# Designing a minibinder against the phosphatase NudJ

The target is NudJ, a phosphatase from Gammaproteobacteria, and the chain used here may be just one domain of it. The binder is a helical miniprotein of 63 residues.

Target sequence: MTFCPHNTVAVVVEQPAELKTPGDITQRFLIVEEISDGRQVFNQPAGHLEKGETLLQAALRETLEETAWQISLTGCLGQYQYTSPDNGECYLRTCFVGRALSHDPALKLDADIVQTHWLSQQELQQRQAELRSPLVMQVINDYLQGRVYPLNSVQHID

Starting binder: MTEKERLRRRAQLALLTLVQLEVDGRSTPKTEAAKQAVLRWFRDNGFADISEASYQRAIERLR

Folding the sequences together gives this model.
Amino acid sequence: MTFCPHNTVAVVVEQPAELKTPGDITQRFLIVEEISDGRQVFNQPAGHLEKGETLLQAALRETLEETAWQISLTGCLGQYQYTSPDNGECYLRTCFVGRALSHDPALKLDADIVQTHWLSQQELQQRQAELRSPLVMQVINDYLQGRVYPLNSVQHID
Amino acid sequence: MTEKERLRRRAQLALLTLVQLEVDGRSTPKTEAAKQAVLRWFRDNGFADISEASYQRAIERLR
Repeated sequence: MTFCPHNTVAVVVEQPAELKTPGDITQRFLIVEEISDGRQVFNQPAGHLEKGETLLQAALRETLEETAWQISLTGCLGQYQYTSPDNGECYLRTCFVGRALSHDPALKLDADIVQTHWLSQQELQQRQAELRSPLVMQVINDYLQGRVYPLNSVQHID
Repeated sequence: MTEKERLRRRAQLALLTLVQLEVDGRSTPKTEAAKQAVLRWFRDNGFADISEASYQRAIERLR
């Protein structure tokens, strides 16, 4: 029997200064509110690697599809392994850092996406019971601690 | 989703991949030609809000 974890990506995108009120120094992050297994949960833009794409391409795709934000990747937070206590499924998640380029208002989001938010660490903590998994907060904490590796720590070999 | 909407999203993802290469300093003549082909597709299909100018503004924001 072959063990096959969910191969996924996620992206931390910090709110750009252009979207902030002048003088606002609060760091806020792009968060997706979505329906998962019948309940609303909060997560980074995230999803499964698909056949034929690189991890970086999957990160760009998931962010665009779930939030309508066009981004570029600037770094990597690493891989996070998590086994869900609810169903025993193992997730192997490669987390990137992205910089917001532009929002595409013409793009229609998937039906499971309720809306997107720019939320602070504190606002996420207040919603801890609604986070998709413990990875959501762990990834933000690591980002805020400066644990960012160069983007080329994740390589696609032709 | 309609076929046109699906093709638009695929073209947009191709463009974002090309932006990533440019930001990383990995542009080549082939990727530049691919960028121009994708931008031409947007123009030809009525998506005027996605253009060379909007592409360059996005790149400059990152600098």

The site on NudJ includes a helix carrying Arg61, Leu64 and Glu65, strands carrying Gln70 to Leu73 and Arg99 to Leu101, and a loop around Asp104. The binder lays its first helix across this surface, while the end of its third helix meets the target's Arg99 and Leu101. Both chains have an Arg61, so watch which one is meant.

All structures and binding effects here are computed predictions, and none has been measured. A script chooses the edits, always in the binder, and each candidate is compared with the parent, the best design up to that point.

1. V19L lengthens a first-helix valine that has no lasting contact with the target. The candidate comes out ahead in the prediction and becomes the parent. Leu19 just reaches the target's Leu101, and the binder's Leu13 shifts its packing from the target's Leu64 to Leu60. The extra reach toward a hydrophobic neighbor may help, though the new contact is light.

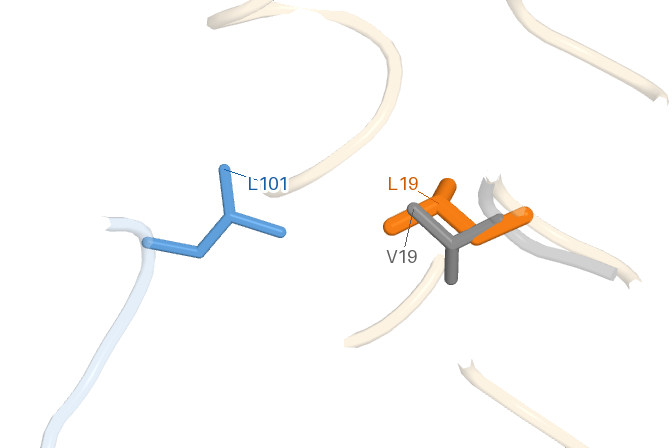
V19L near the target's Leu101, with the old side chain in gray, the new one in orange and target residues in blue. These views use one predicted model apiece and draw its polar contacts as dashes; the description keeps to bonds found in a majority of the models.

2. Q20H replaces a first-helix glutamine that rests against the target's Leu73 and hydrogen bonds to its backbone and to Ser72. By the model, this candidate is far less likely to bind, and it cannot be placed reliably on the target. Histidine can form hydrogen bonds too, but its rigid ring probably cannot put them where glutamine's flexible amide does.

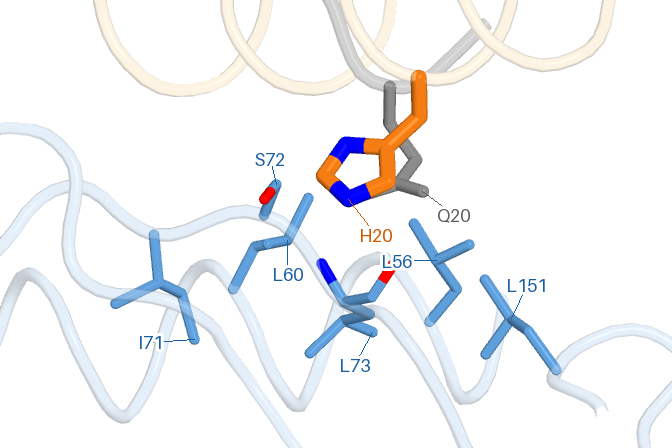
Q20H among the target's Leu60, Ile71, Ser72 and Leu73.

3. R8A trims a first-helix arginine that forms a salt bridge with the target's Asp104. The result scores far below the parent, with no dependable bound structure. Alanine has neither the charge nor the length to meet the aspartate, which suggests that this ion pair anchors the helix to the target's loop.

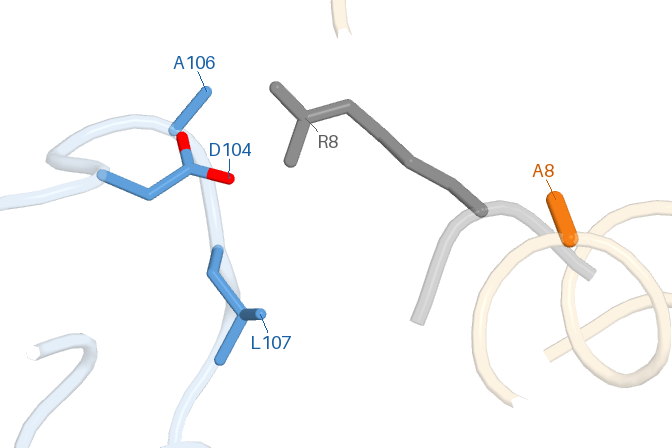
R8A beside the target's Asp104, Ala106 and Leu107.

4. L16V shortens a leucine in the middle of the first helix that lies against the target's Gln70. The prediction puts it far behind, and its position on the target becomes uncertain. Valine is still hydrophobic, but it may fall short of the surface, and its branching next to the backbone suits a helix less well.

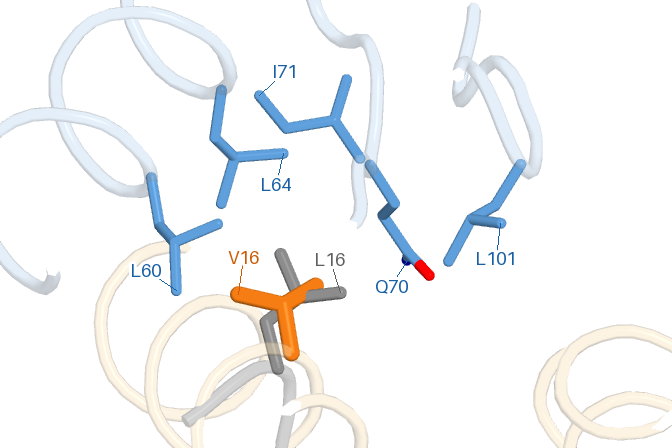
L16V with the target's Leu60, Leu64, Gln70, Ile71 and Leu101.

5. L62A cuts back a leucine at the end of the third helix that presses on the target's Ser72, Arg99 and Leu101. This candidate scores far above the parent and takes its place. Ala62 only grazes those residues, but the binder's Leu19 now packs against Leu101, its Gln20 packs against Ser72, and its Leu13 returns from Leu60 to Leu64. Leu62 may have been keeping the first helix from settling in.

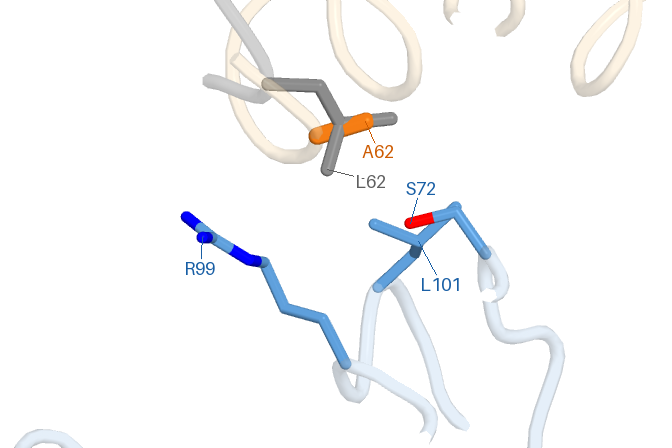
L62A facing the target's Ser72, Arg99 and Leu101.

6. Q12R puts a long, positive side chain in place of a first-helix glutamine that leans on the target's Leu64. It comes out behind in the prediction. Arg12 keeps that contact, packs against and hydrogen bonds to Gln70, and forms a salt bridge with Asp104. These additions do not explain the loss, though one possibility is competition with the binder's Arg8 for the same aspartate.

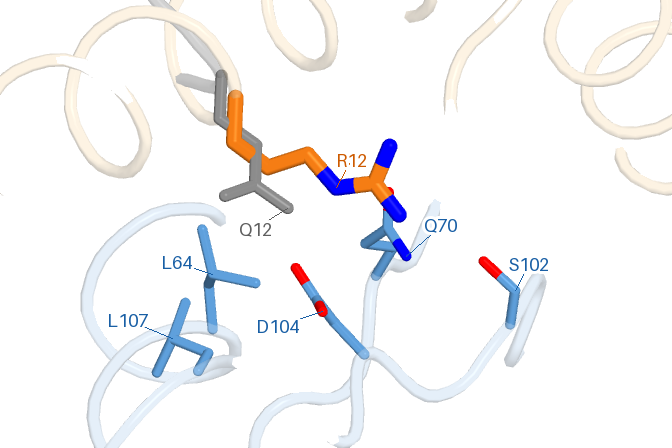
Q12R near the target's Leu64, Gln70 and Asp104.

7. L19I and A58E change a first-helix leucine and a third-helix alanine that both sit against the target's Leu101. Together they make binding much less likely, by the model. Ile19 loses its hold on the target, while Glu58 touches Leu101, hydrogen bonds to Ser72 and pairs with Arg99. Among other shifts, the binder's Arg61 loses a salt bridge to the target's Glu18 and ends up near the like-charged Arg99. That rearrangement may outweigh the gains, but neither edit can be blamed alone.

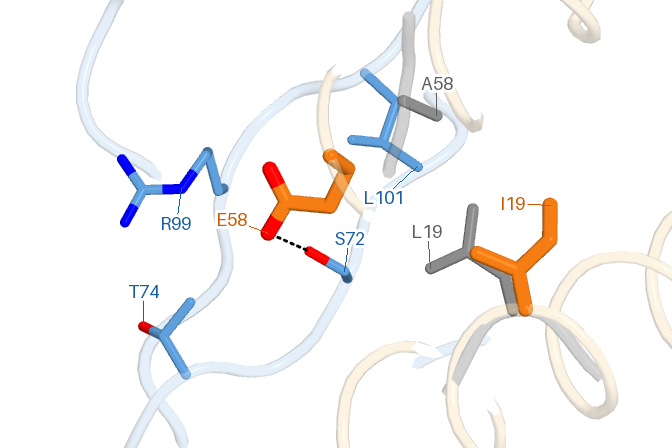
A58E and L19I near the target's Ser72, Arg99 and Leu101, with the old binder laid onto the new pose.

8. L19A shrinks the leucine touching the target's Leu101, and D24M replaces a first-helix aspartate that only brushes Leu73 and Leu151. The pair scores below the parent. Met24 settles against the target's Leu56 and Leu151, but Ala19 makes no lasting contact. Losing the packing on Leu101 is a plausible cost, although the two effects cannot be separated.

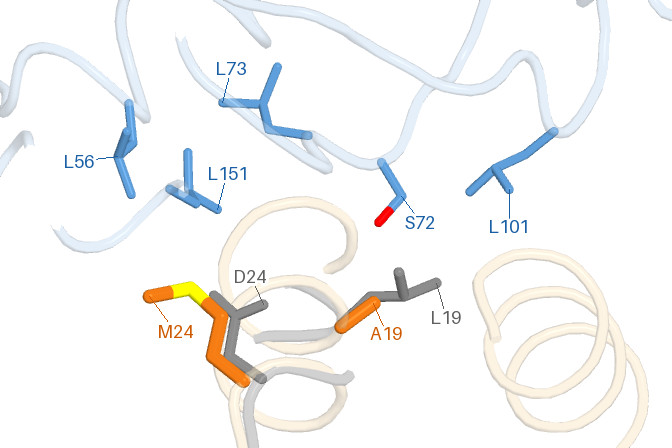
D24M and L19A with the target's Leu56, Leu73, Leu101 and Leu151.

9. Q12L and Q20E replace two first-helix glutamines, one against the target's Leu64, the other against Ser72 and Leu73 and bonded to the Leu73 backbone. The candidate falls far behind in the prediction, which finds no reliable way to dock it. Glutamate has glutamine's shape but is charged and lacks its hydrogen bond donor. That makes Q20E a reasonable suspect, without clearing Q12L.

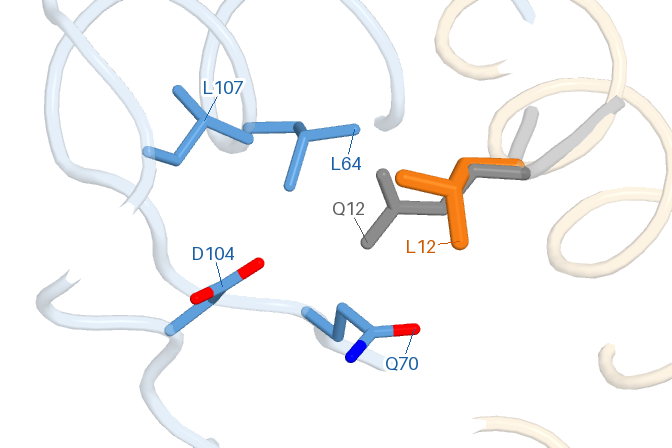
Q12L near the target's Leu64, Gln70 and Asp104, with the variant laid onto the parent's pose.

10. L13K brings a charge to a first-helix position where leucine packs against the target's Arg61 and Leu64. The model rates binding as far less likely and leaves the arrangement unresolved. Lysine probably gives up a snug hydrophobic fit while placing a positive charge beside the target's arginine.

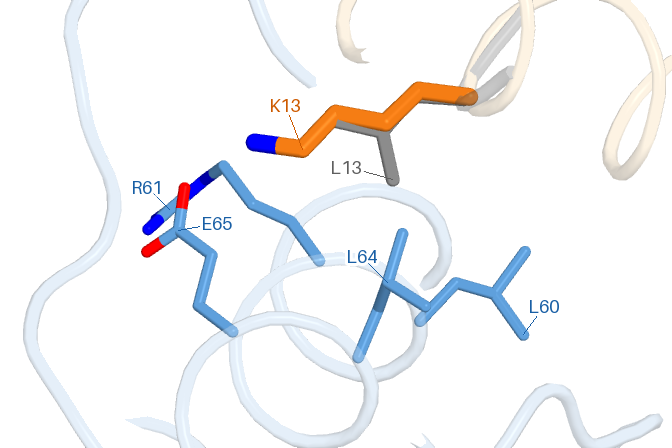
L13K beside the target's Leu60, Arg61, Leu64 and Glu65, with the variant laid onto the parent's pose.

11. R9K and Q12V both fall in the first helix. Arg9 packs against the target's Glu65, forms a salt bridge with it and hydrogen bonds to the Lys108 backbone, while Gln12 rests on Leu64. The candidate comes out ahead in the prediction, and both edits pass into the new parent. Lys9 keeps its contacts with Glu65 and trades the backbone bond for packing on Leu107. Val12 touches both Leu64 and Gln70. Better nonpolar packing with the charge preserved could explain the gain, which belongs to the pair.

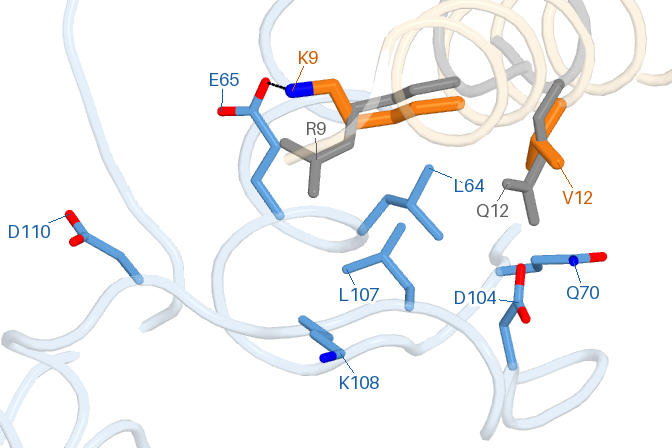
R9K and Q12V with the target's Leu64, Glu65, Gln70, Leu107 and Lys108.

12. Q20I replaces the glutamine bonded to the target's Leu73 backbone, and R61Y replaces a third-helix arginine. That arginine pairs with the target's Glu18, packs on Leu101, and hydrogen bonds to the backbone of Ala100 and Leu101 and, through its own backbone, to Arg99. This design scores far below the parent and has no trustworthy docked position. Isoleucine's side chain cannot hydrogen bond and tyrosine lacks the positive charge, so either edit could be responsible.

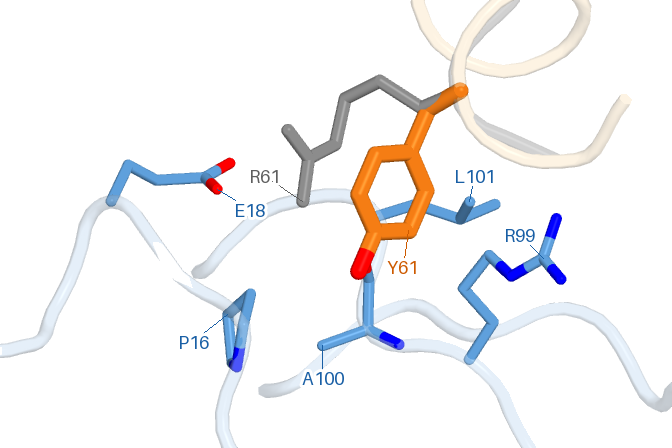
R61Y near the target's Glu18, Arg99, Ala100 and Leu101, with the variant laid onto the parent's pose.

13. K9Y and L13K alter the binder's lysine that meets the target's Glu65 and Leu107, and its leucine that meets Arg61 and Leu64. Predicted binding is much less likely, and the model cannot settle on a complex. Tyrosine gives up the salt bridge, but L13K already caused a large drop alone, so little can be learned about Tyr9.

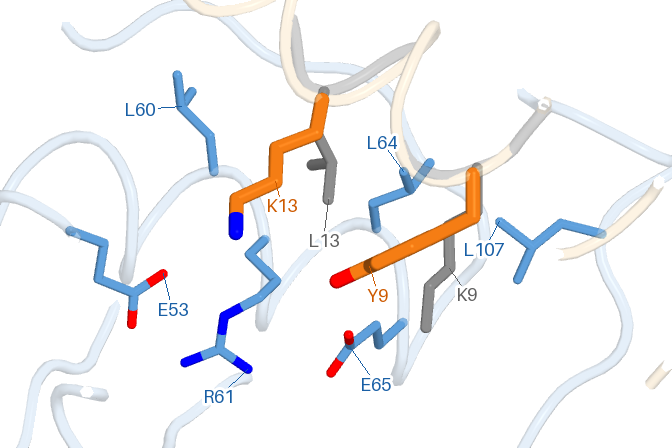
K9Y and L13K near the target's Arg61, Leu64, Glu65 and Leu107, with the variant laid onto the parent's pose.

14. A62L restores leucine at the end of the third helix, where Ala62 hydrogen bonds through its backbone to the target's Arg99. The prediction places it far behind the parent. Leu62 again presses on Ser72, Arg99 and Leu101, and the binder's Gln20 regains a bond to Ser72, but its Leu19 loses its packing on Leu101. This mirrors candidate 5 and supports the idea that the binder's two leucines interfere with each other.

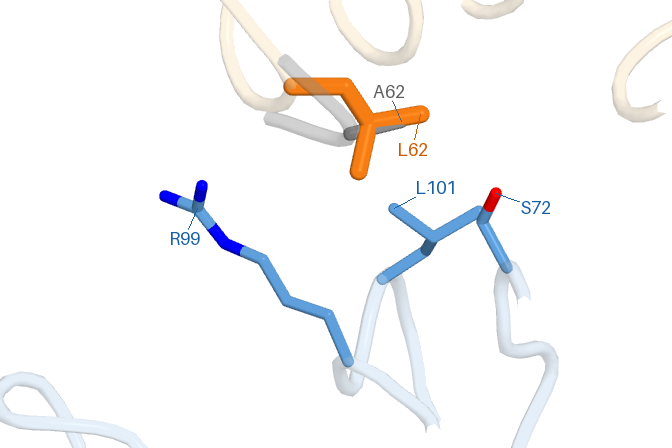
A62L facing the target's Ser72, Arg99 and Leu101.

15. A62H puts a polar ring in place of the same alanine, with its backbone bond to the target's Arg99. It scores about level with the parent, so Ala62 stays. His62 keeps that bond and both touches and hydrogen bonds to Ser72. The binder's Ala58 gains packing on Leu101, while its Arg61 loses its backbone bond to Arg99. Size alone is evidently not leucine's problem: histidine may be tolerated because it engages Ser72 and leaves Leu101 to the binder's Leu19.

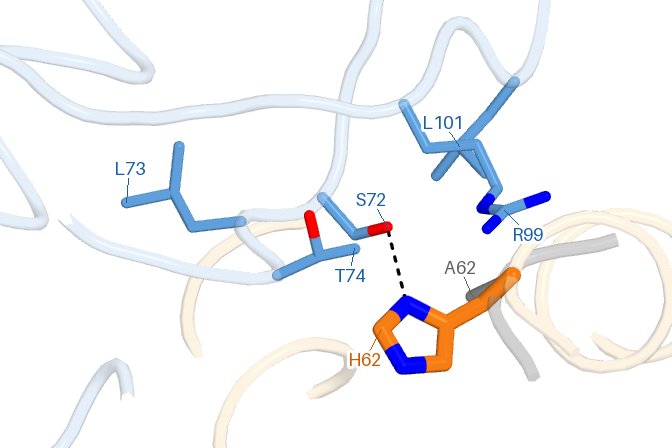
A62H with the target's Ser72, Thr74, Arg99 and Leu101.

16. K9L and R61Q neutralize the binder's lysine paired with the target's Glu65 and its arginine that reaches Glu18 and the strand from Arg99 to Leu101. The candidate is far less likely to bind, by the model, and no clear binding mode emerges. Neither replacement can form a salt bridge, which probably loosens both helices, though each edit's share is unknown.

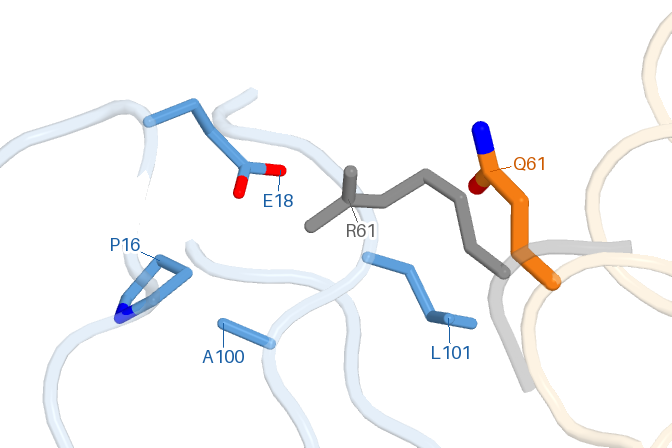
R61Q near the target's Pro16, Glu18, Ala100 and Leu101.

17. E5A removes a glutamate early in the first helix that only skims the target's Lys108. The prediction is essentially unchanged, and the parent is kept. Ala5 has no lasting contact with the target. The opposite charges probably meet too fleetingly to contribute much.

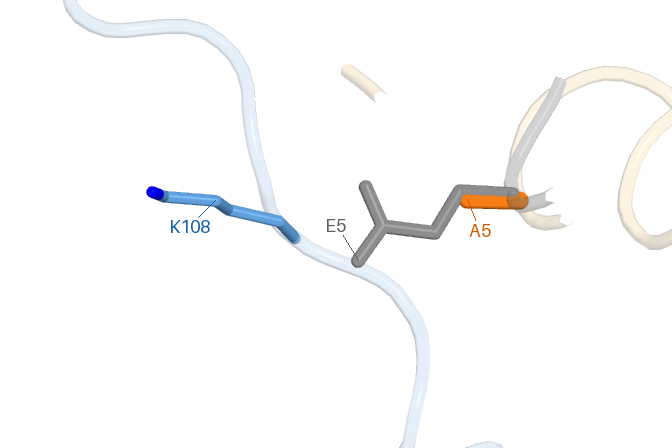
E5A near the target's Lys108.

18. Q20R lengthens and charges the binder's glutamine that packs on the target's Leu73 and bonds to its backbone. It scores far below the parent, and where it would sit is unclear. Arginine has hydrogen bond donors to spare, so the likelier trouble is their placement, or a charge among the nearby leucines.

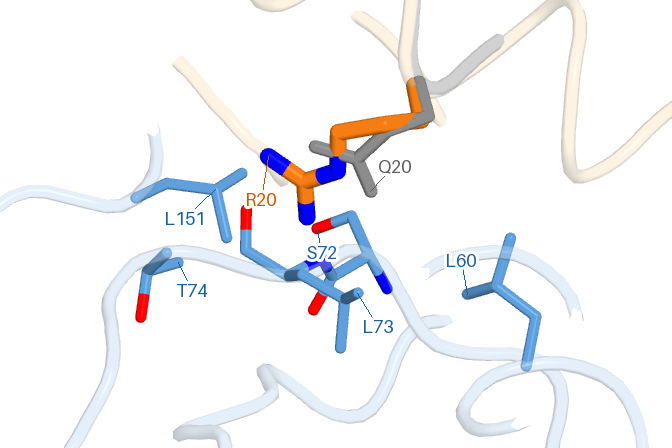
Q20R among the target's Leu60, Ser72, Leu73 and Leu151, with the variant laid onto the parent's pose.

The best design overall is candidate 11, carrying R9K, Q12V, V19L and L62A. It comes out far ahead of the starting binder in the prediction, and its interface is modelled with confidence.

Final binder: MTEKERLRKRAVLALLTLLQLEVDGRSTPKTEAAKQAVLRWFRDNGFADISEASYQRAIERAR

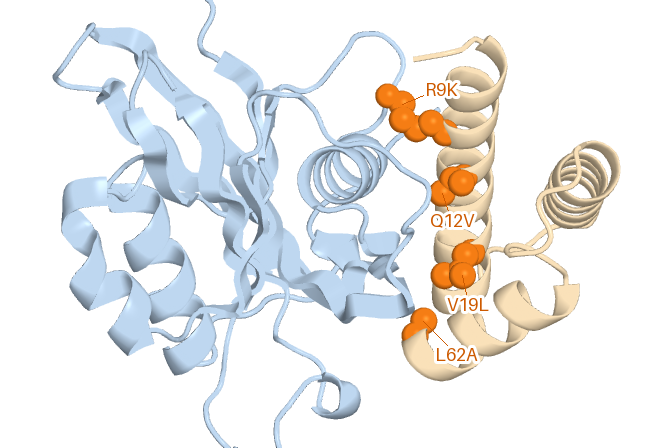
The whole final complex, with the target in pale blue, the binder in pale orange and side chains that differ from the start as orange spheres.

For this target, the predictions favor a first helix with a hydrophobic middle and polar anchors on either side. The middle consists of Val12 against the target's Leu64 and Gln70, Leu13 against Arg61 and Leu64, Leu16 against Gln70, and Leu19 against Leu101. At one end, the binder's Arg8 pairs with Asp104 and its Lys9 with Glu65, with Lys9 and Val12 supported only as a pair. At the other, the binder's Gln20 bonds to the Leu73 backbone, and every candidate replacing it falls far behind.

On the third helix, the predictions favor keeping Arg61 for the target's Glu18 and the backbone of Ala100 and Leu101, though it is only ever changed alongside another position. Binder position 62 does well as alanine or histidine, and position 5 fares equally with glutamate or alanine.

The models argue against alanine at binder position 8, arginine at 12, lysine at 13, valine at 16 and leucine at 62. They also caution against adding contacts for their own sake: this surface seems to reward side chains that fit while leaving their neighbors' contacts intact.